The target is a bacterial GAF domain-containing protein with the sequence: MQVPAFPPDEALRVKTLRELLILDTPPDARFDNLTRAAAAFFRVQIAVVSLIDVNRQWFKSACGLDAKETARDISFCGHAILQDDVFVIEDALLDERFFDNPLVSGEPNIRFYAGAPLKTSNGMNLGTLCLIDKHPGALLDFEIEMLSDMAKLVVQELERPMVEADVVVHV

The starting design is an 85-residue minibinder with the sequence: MTVEEIMERFYDSFRDLYGRGVPWKEIFRELLLSSIITLPQLGEEKERAEDKEAADRKIDEVIKRLMDALIEKAEMFEAEEAAAQ

In silico complex, binder last:
Amino acid sequence: MQVPAFPPDEALRVKTLRELLILDTPPDARFDNLTRAAAAFFRVQIAVVSLIDVNRQWFKSACGLDAKETARDISFCGHAILQDDVFVIEDALLDERFFDNPLVSGEPNIRFYAGAPLKTSNGMNLGTLCLIDKHPGALLDFEIEMLSDMAKLVVQELERPMVEADVVVHV
Amino acid sequence: MTVEEIMERFYDSFRDLYGRGVPWKEIFRELLLSSIITLPQLGEEKERAEDKEAADRKIDEVIKRLMDALIEKAEMFEAEEAAAQ
């Protein structure tokens, strides 16, 4: 198993993530609707909004997966944030980085992974919108583009200011 | 707006652009994004619903039907291109 490296600007990346105040927040239908759409559209078992903190990957939304977080060291997403392009593993059992990874040899028995980085307005990759399946798979070029575009919608929600709950009713 | 109304509007726009020679994958990408851009807002509206669990089930059904309809159209155009070769 290959442990993911740190990106060059790790300190700024973590600061950017922590300033969103998104970590450890309750489930949020804004993100759950997007992961459900991704799982349905790409016909995969699992779709996740994964955020990479200092020592963990934390799931803001997980369609088809019950876990709430894992160690960063075993994450696929920790590798995916090291690049701007969609990170695709067509069969994890054939990849020298992942074939003996606990998420491959045990639950959720990952075979296919595709992770589109969640790139913020200041250029930091905080995590991924990712697709996971226990069967090998691939994405066509236009599907890669679509996943990347859906990841931009996730970032828009991550960076959206909170809607004030007490909007005053005018008379 | 219903899934059927959303799909009818998008299908009409799709057919017009496709007939003008715009690649179907480009049109489809825009239709997909337009379809899902409202999904976060639906999540916020669910939180204001009297019966949140019923509202969530309806939203889940809308998402599944919308994605299935989009996939069906993509498969149709892919088959048409293959038949034209």

All structures and mutational effects described here are inferred from computational predictions, and none is measured.

The F28Y variant's engagement with the target is predicted to fade relative to the starting design. Binder F28, on helix 2, rests against the target's F41 and M146, whereas the tyrosine variant cannot be placed on the target reliably. Tyrosine differs only by a hydroxyl group, which may be costly to bury between nonpolar side chains. The starting design remains the parent sequence.

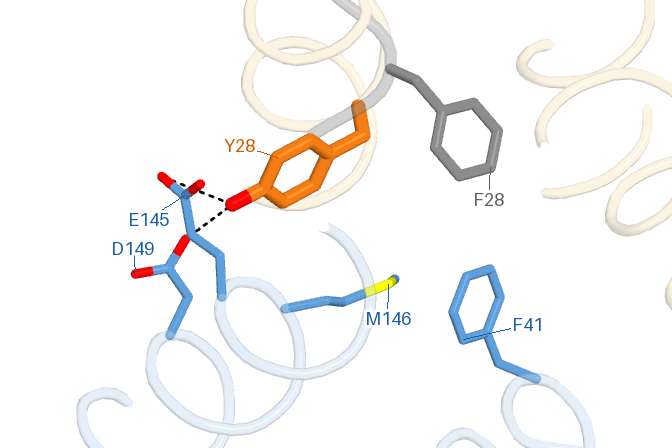
The F28Y site with target residues F41, E145, M146 and D149, showing the old side chain in gray, the new one in orange and the target's residues in blue. Each close-up shows one of several predicted models, with close polar atoms joined by dashes; the description keeps to bonds found in a majority of the models.

The D56N variant shows poorer predicted binding and is set aside. In the parent sequence, D56 on helix 3 forms a salt bridge with target R36. Asparagine has nearly the same shape but no charge, so a weaker attraction to the arginine is a plausible cause, although the variant's binding mode is too uncertain to confirm it.

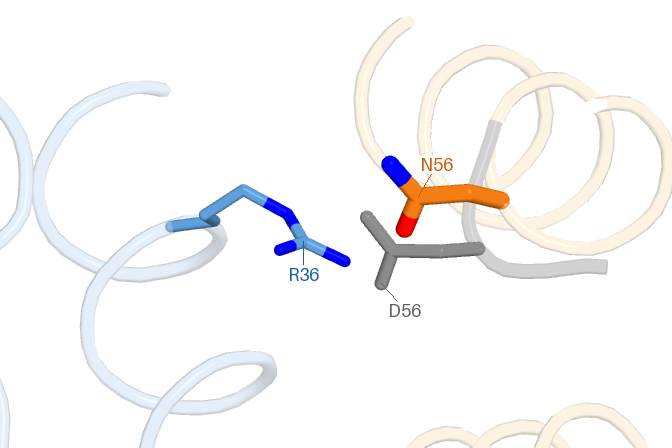
The D56N mutation beside target R36.

The expectation for I63Y is that it weakens binding. Binder I63, on helix 3, fits against N33, R36 and A37 of a target helix, and no dependable complex emerges with tyrosine in its place. A long aromatic side chain probably needs more room than this stretch of helix allows, and isoleucine is retained.

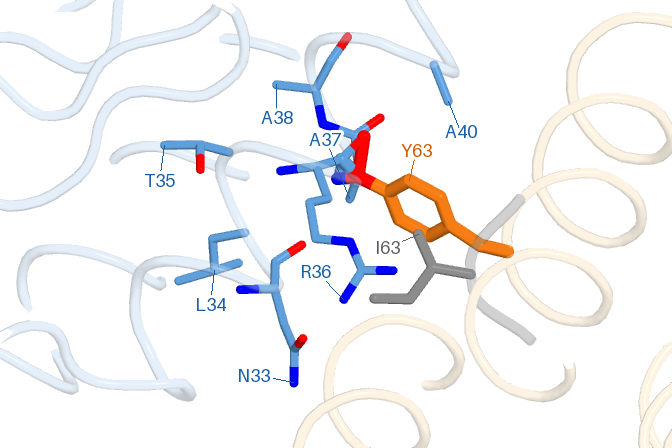
The I63Y mutation with nearby target residues, including N33, R36, A37 and A40.

With K25Y, modelled engagement with the target declines. Binder K25, on helix 2, leans on target F142. An aromatic ring might seem a natural partner for phenylalanine, yet the variant has no well-defined position on the target, so the contacts leave the decline unexplained. The parent sequence is unchanged.

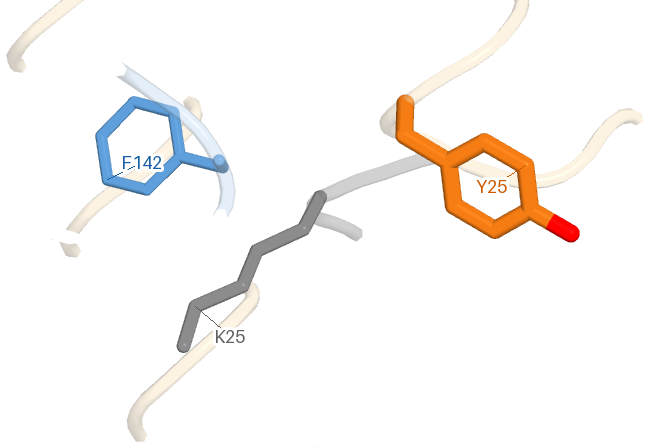
The K25Y mutation next to target F142.

The E78M variant shows better predicted binding and becomes the parent sequence. Neither glutamate nor methionine at this helix 3 position touches the target consistently, and elsewhere binder K25 loses its contact with target F142. The contacts therefore do not account for the gain. Replacing a charge with a nonpolar group may suit the margin of the interface, but this is conjecture.

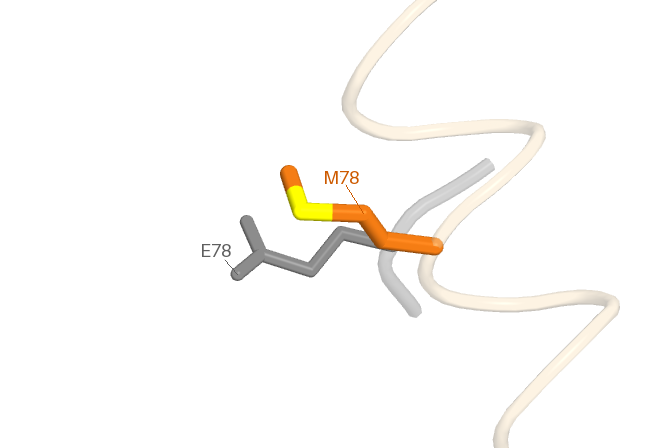
The E78M mutation, with no target residue near enough to be drawn.

F28D is expected to weaken binding relative to the new parent sequence, in which binder F28 lies against target F41 and F142. Aspartate keeps no persistent contact with the target, and the binder adopts a different orientation. A short, charged side chain presumably cannot cover this aromatic surface and is better accommodated in water. The mutation is discarded.

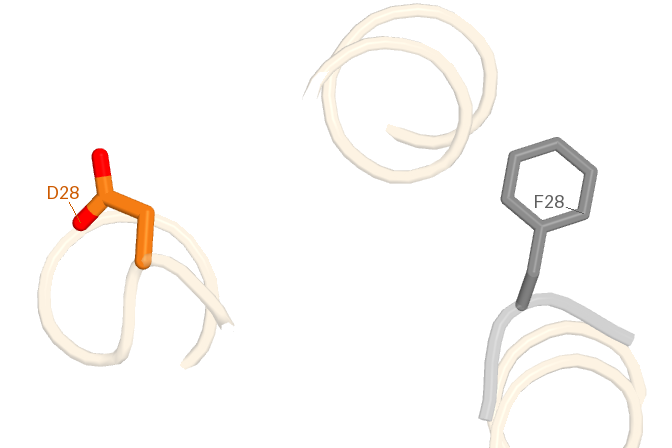
The F28D mutation, with the old binder superimposed on the new pose and no target residue near enough to be drawn.

The L33F/P40I variant's predicted engagement with the target intensifies greatly. Both positions lie on binder helix 2. L33 contacts target D149 and L153, of which F33 keeps D149, while P40 only grazes target R30 and I40 settles against both R30 and E157. Isoleucine offers more nonpolar surface to the aliphatic portions of these charged residues, and removing a proline may also make the helix more regular.

Elsewhere, binder K25 gains a salt bridge with target E145, and binder E44 meets target R30 while approaching the similarly charged E157. The binder gives up the packing of R29 against target M146 and of L39 against target N33, as well as the salt bridge from D56 to target R36, which thus appears dispensable in this setting. Neither mutation can be credited alone, and both join E78M in the parent sequence.

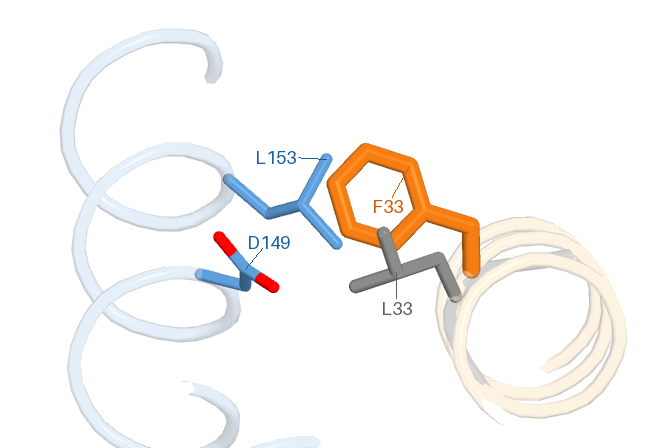
The L33F mutation with target D149 and L153.

The R29H variant shows essentially unchanged predicted binding. On binder helix 2, the salt bridge from R29 to target D149 gives way to a hydrogen bond from histidine, and binder I40 gains a contact with target L34. A polar partner for D149 may be sufficient even without a full positive charge. With no clear advantage to histidine, the parent sequence keeps arginine.

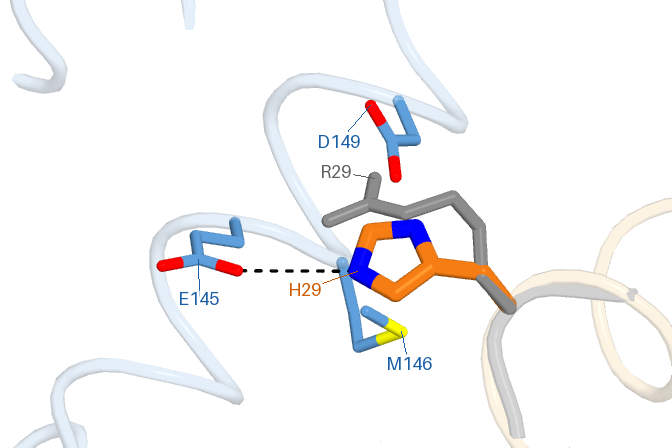
The R29H mutation with target E145, M146 and D149.

The prediction for L39H is that it weakens binding severely, and it is not adopted. Binder L39, on helix 2, makes a backbone hydrogen bond to target N33, while the variant yields no trustworthy arrangement of the two chains. Histidine has the same backbone groups, so the likelier difficulty is that its polar, rigid ring fits poorly in the space that leucine occupies.

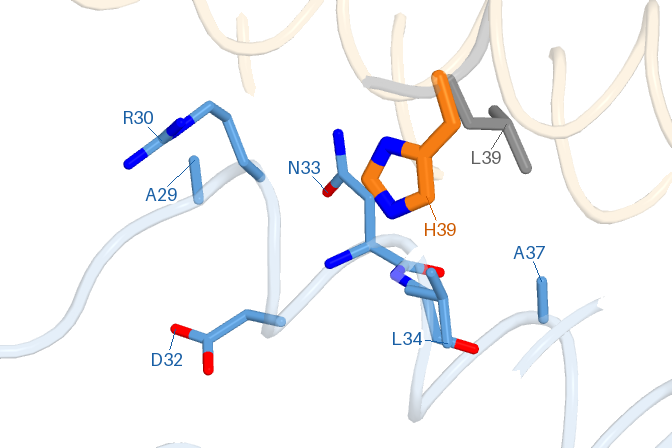
The L39H variant superimposed on the earlier design's pose, with target residues including R30, N33 and L34.

Computed engagement with the target fades sharply in the R48K/I59R variant. Binder R48, on helix 2, only brushes target D166, and lysine makes no lasting contact. On helix 3, I59 sits against target N33, whereas R59 brings a positive charge close to target R36. Repulsion between the arginines is a reasonable explanation, but the paired mutations do not isolate it. Neither is carried forward.

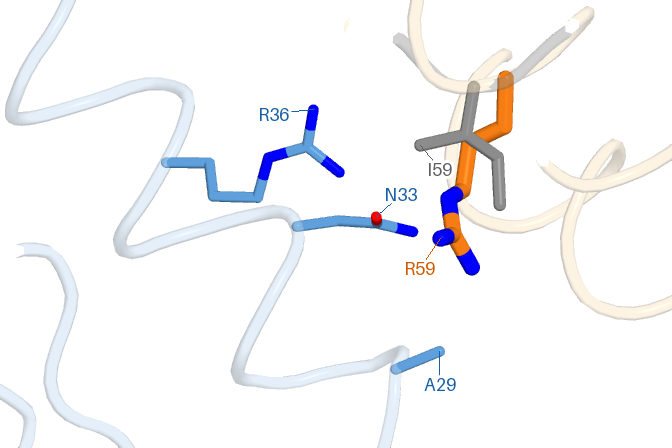
The I59R mutation with target A29, N33 and R36.

The E44D variant shows about the same predicted binding as the parent sequence. Binder E44, on helix 2, lies along target R30 and forms a salt bridge with R160, although it also sits near the target's acidic E157. The shorter aspartate preserves both arginine contacts without that close approach, and binder I40 picks up target L34. Either acid appears adequate here, and E44 stays.

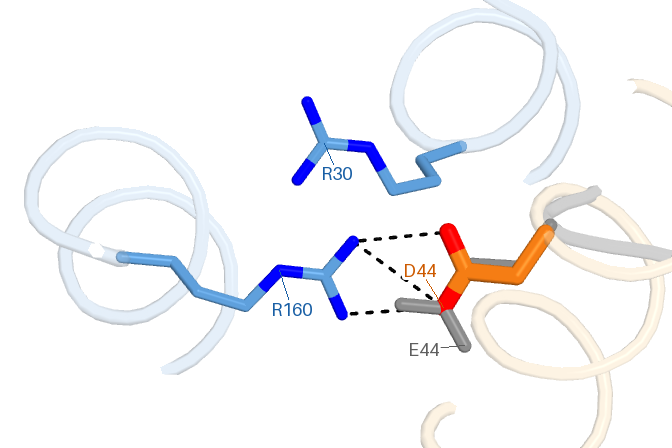
The E44D mutation with target R30 and R160.

F28Y, now made in the parent sequence carrying L33F/P40I/E78M, is expected to weaken binding substantially. Binder F28 touches target F41 and M146, but tyrosine retains only M146, and the salt bridge between binder E75 and target R43 disappears. The result again suggests that this nonpolar patch tolerates a hydroxyl group poorly, and the mutation is rejected.

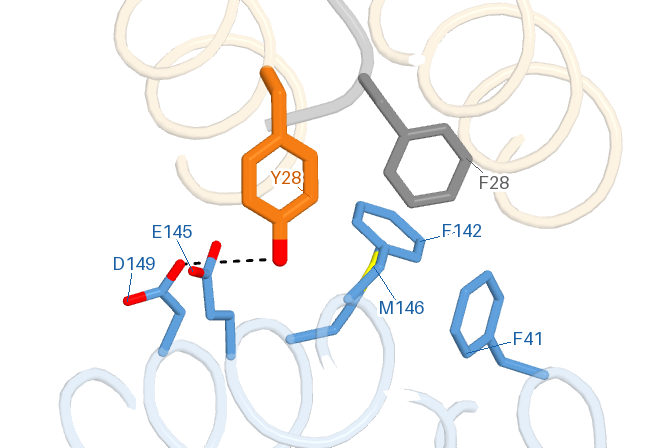
The F28Y mutation with target F41, F142, E145, M146 and D149.

The F28Y/E44W variant's modelled engagement falls steeply. Here binder Y28 reaches target F41, F142 and M146, while W44 stays against target R30 but forfeits the salt bridge to R160. Contacts from binder W24 to target F142 and from binder L32 to target M150 are also lost. Because F28Y alone is already strongly unfavorable, the tryptophan's share cannot be determined. The parent sequence stands.

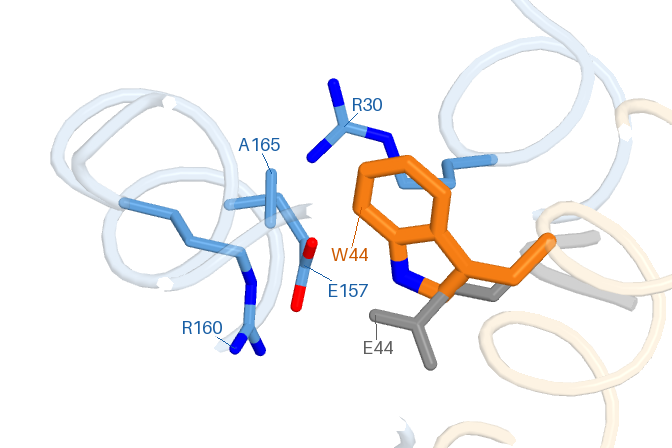
The E44W mutation with target R30, E157, R160 and A165.

The M78I variant shows little change in predicted binding. In the current parent sequence, M78 on helix 3 reaches target L140 and F142. Isoleucine keeps only L140, and binder K25 loses its salt bridge with target E145. The position seems to accept either a flexible or a branched nonpolar side chain, and methionine is retained.

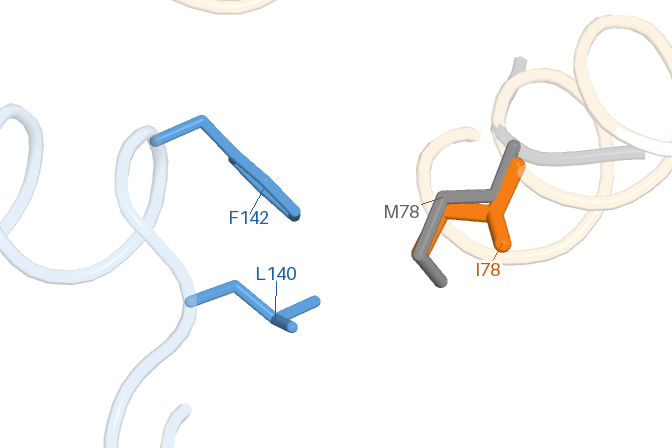
The M78I mutation with target L140 and F142.

E44F is predicted to weaken binding markedly and is not kept. Phenylalanine maintains the contact with target R30 but cannot pair with R160 as glutamate does. The binder shifts, bringing its Y11 to target R43 and E143 and its F14 to target F142. In exchange, binder F28, M67 and I71 lose their respective contacts with target M146, A37 and F41. Taken with the tolerance for aspartate, this suggests that the salt bridge to R160 outweighs any repulsion from target E157 and helps hold the binder in register.

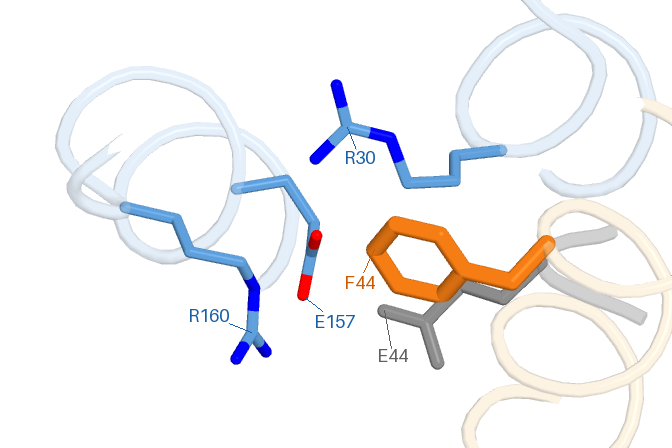
The E44F mutation with target R30, E157 and R160.

The F28L variant's engagement with the target is predicted to intensify, and the mutation is adopted. Where binder F28 touches target F41 and M146, leucine lies against F142 and M146. Binder K25 trades its salt bridge with target E145 for contact with F142, binder R29 and I37 gain contacts with target E145 and L153 respectively, and binder A74 loses touch with F142. Leucine is smaller than phenylalanine and, unlike tyrosine or aspartate, adds no polar group, which may let helix 2 settle more favorably on this surface.

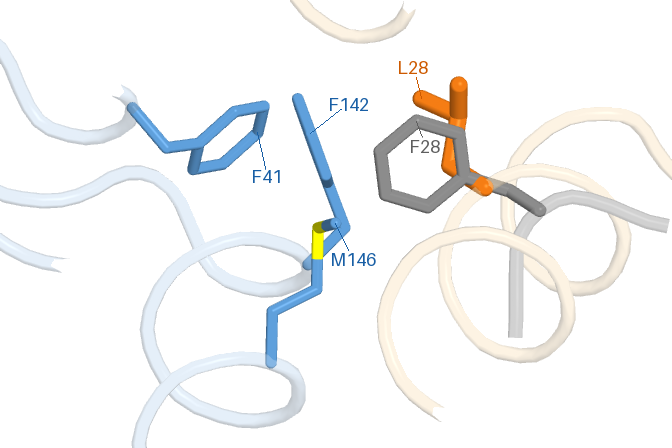
The F28L mutation with target F41, F142 and M146.

The best design overall carries F28L/L33F/P40I/E78M. It is predicted to bind far better than the starting design, and its interface is modelled with confidence.

Its sequence is: MTVEEIMERFYDSFRDLYGRGVPWKEILRELLFSSIITLIQLGEEKERAEDKEAADRKIDEVIKRLMDALIEKAEMFMAEEAAAQ

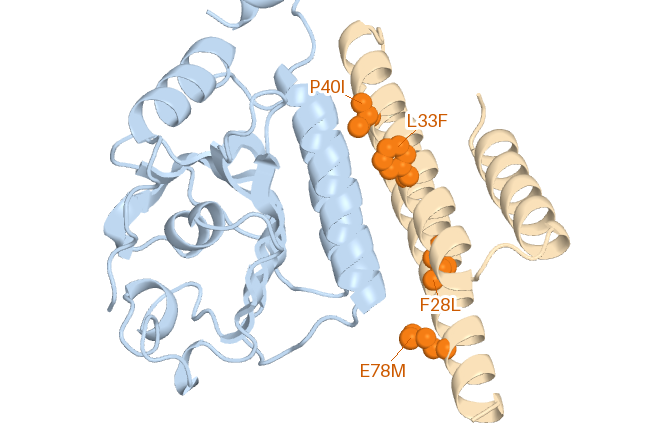
The whole final complex, with the target in pale blue, the binder in pale orange and the side chains that differ from the starting design as orange spheres.

Taken together, the predictions favor a binder that covers the target's nonpolar surface with two helices. From binder helix 2, L28, L32, F33, I36 and I37 together cover target F142, M146, M150 and L153, while M67, L70 and I71 of binder helix 3 cover target A37, A40 and F41. Binder position 28 does best with a wholly nonpolar side chain, leucine ranking above phenylalanine. Phenylalanine at 33 and isoleucine at 40 are favored as a pair, leucine at 39 and isoleucine at 63 are worth preserving, and either methionine or isoleucine serves at 78.

Around this core, the predictions favor complementary polar groups: an acid at binder position 44 for target R160, arginine or histidine at 29 for target D149, and acids on helix 3 facing target R36 and R43, supplied in the final design by D60 and E75. On the binder, they argue against tyrosine or aspartate at 28, histidine at 39, an aromatic ring at 44 and, at least in the starting design, tyrosine at 25 or 63 and asparagine at 56. A positive charge close to target R36 is probably also best avoided, although that inference rests on a double mutation.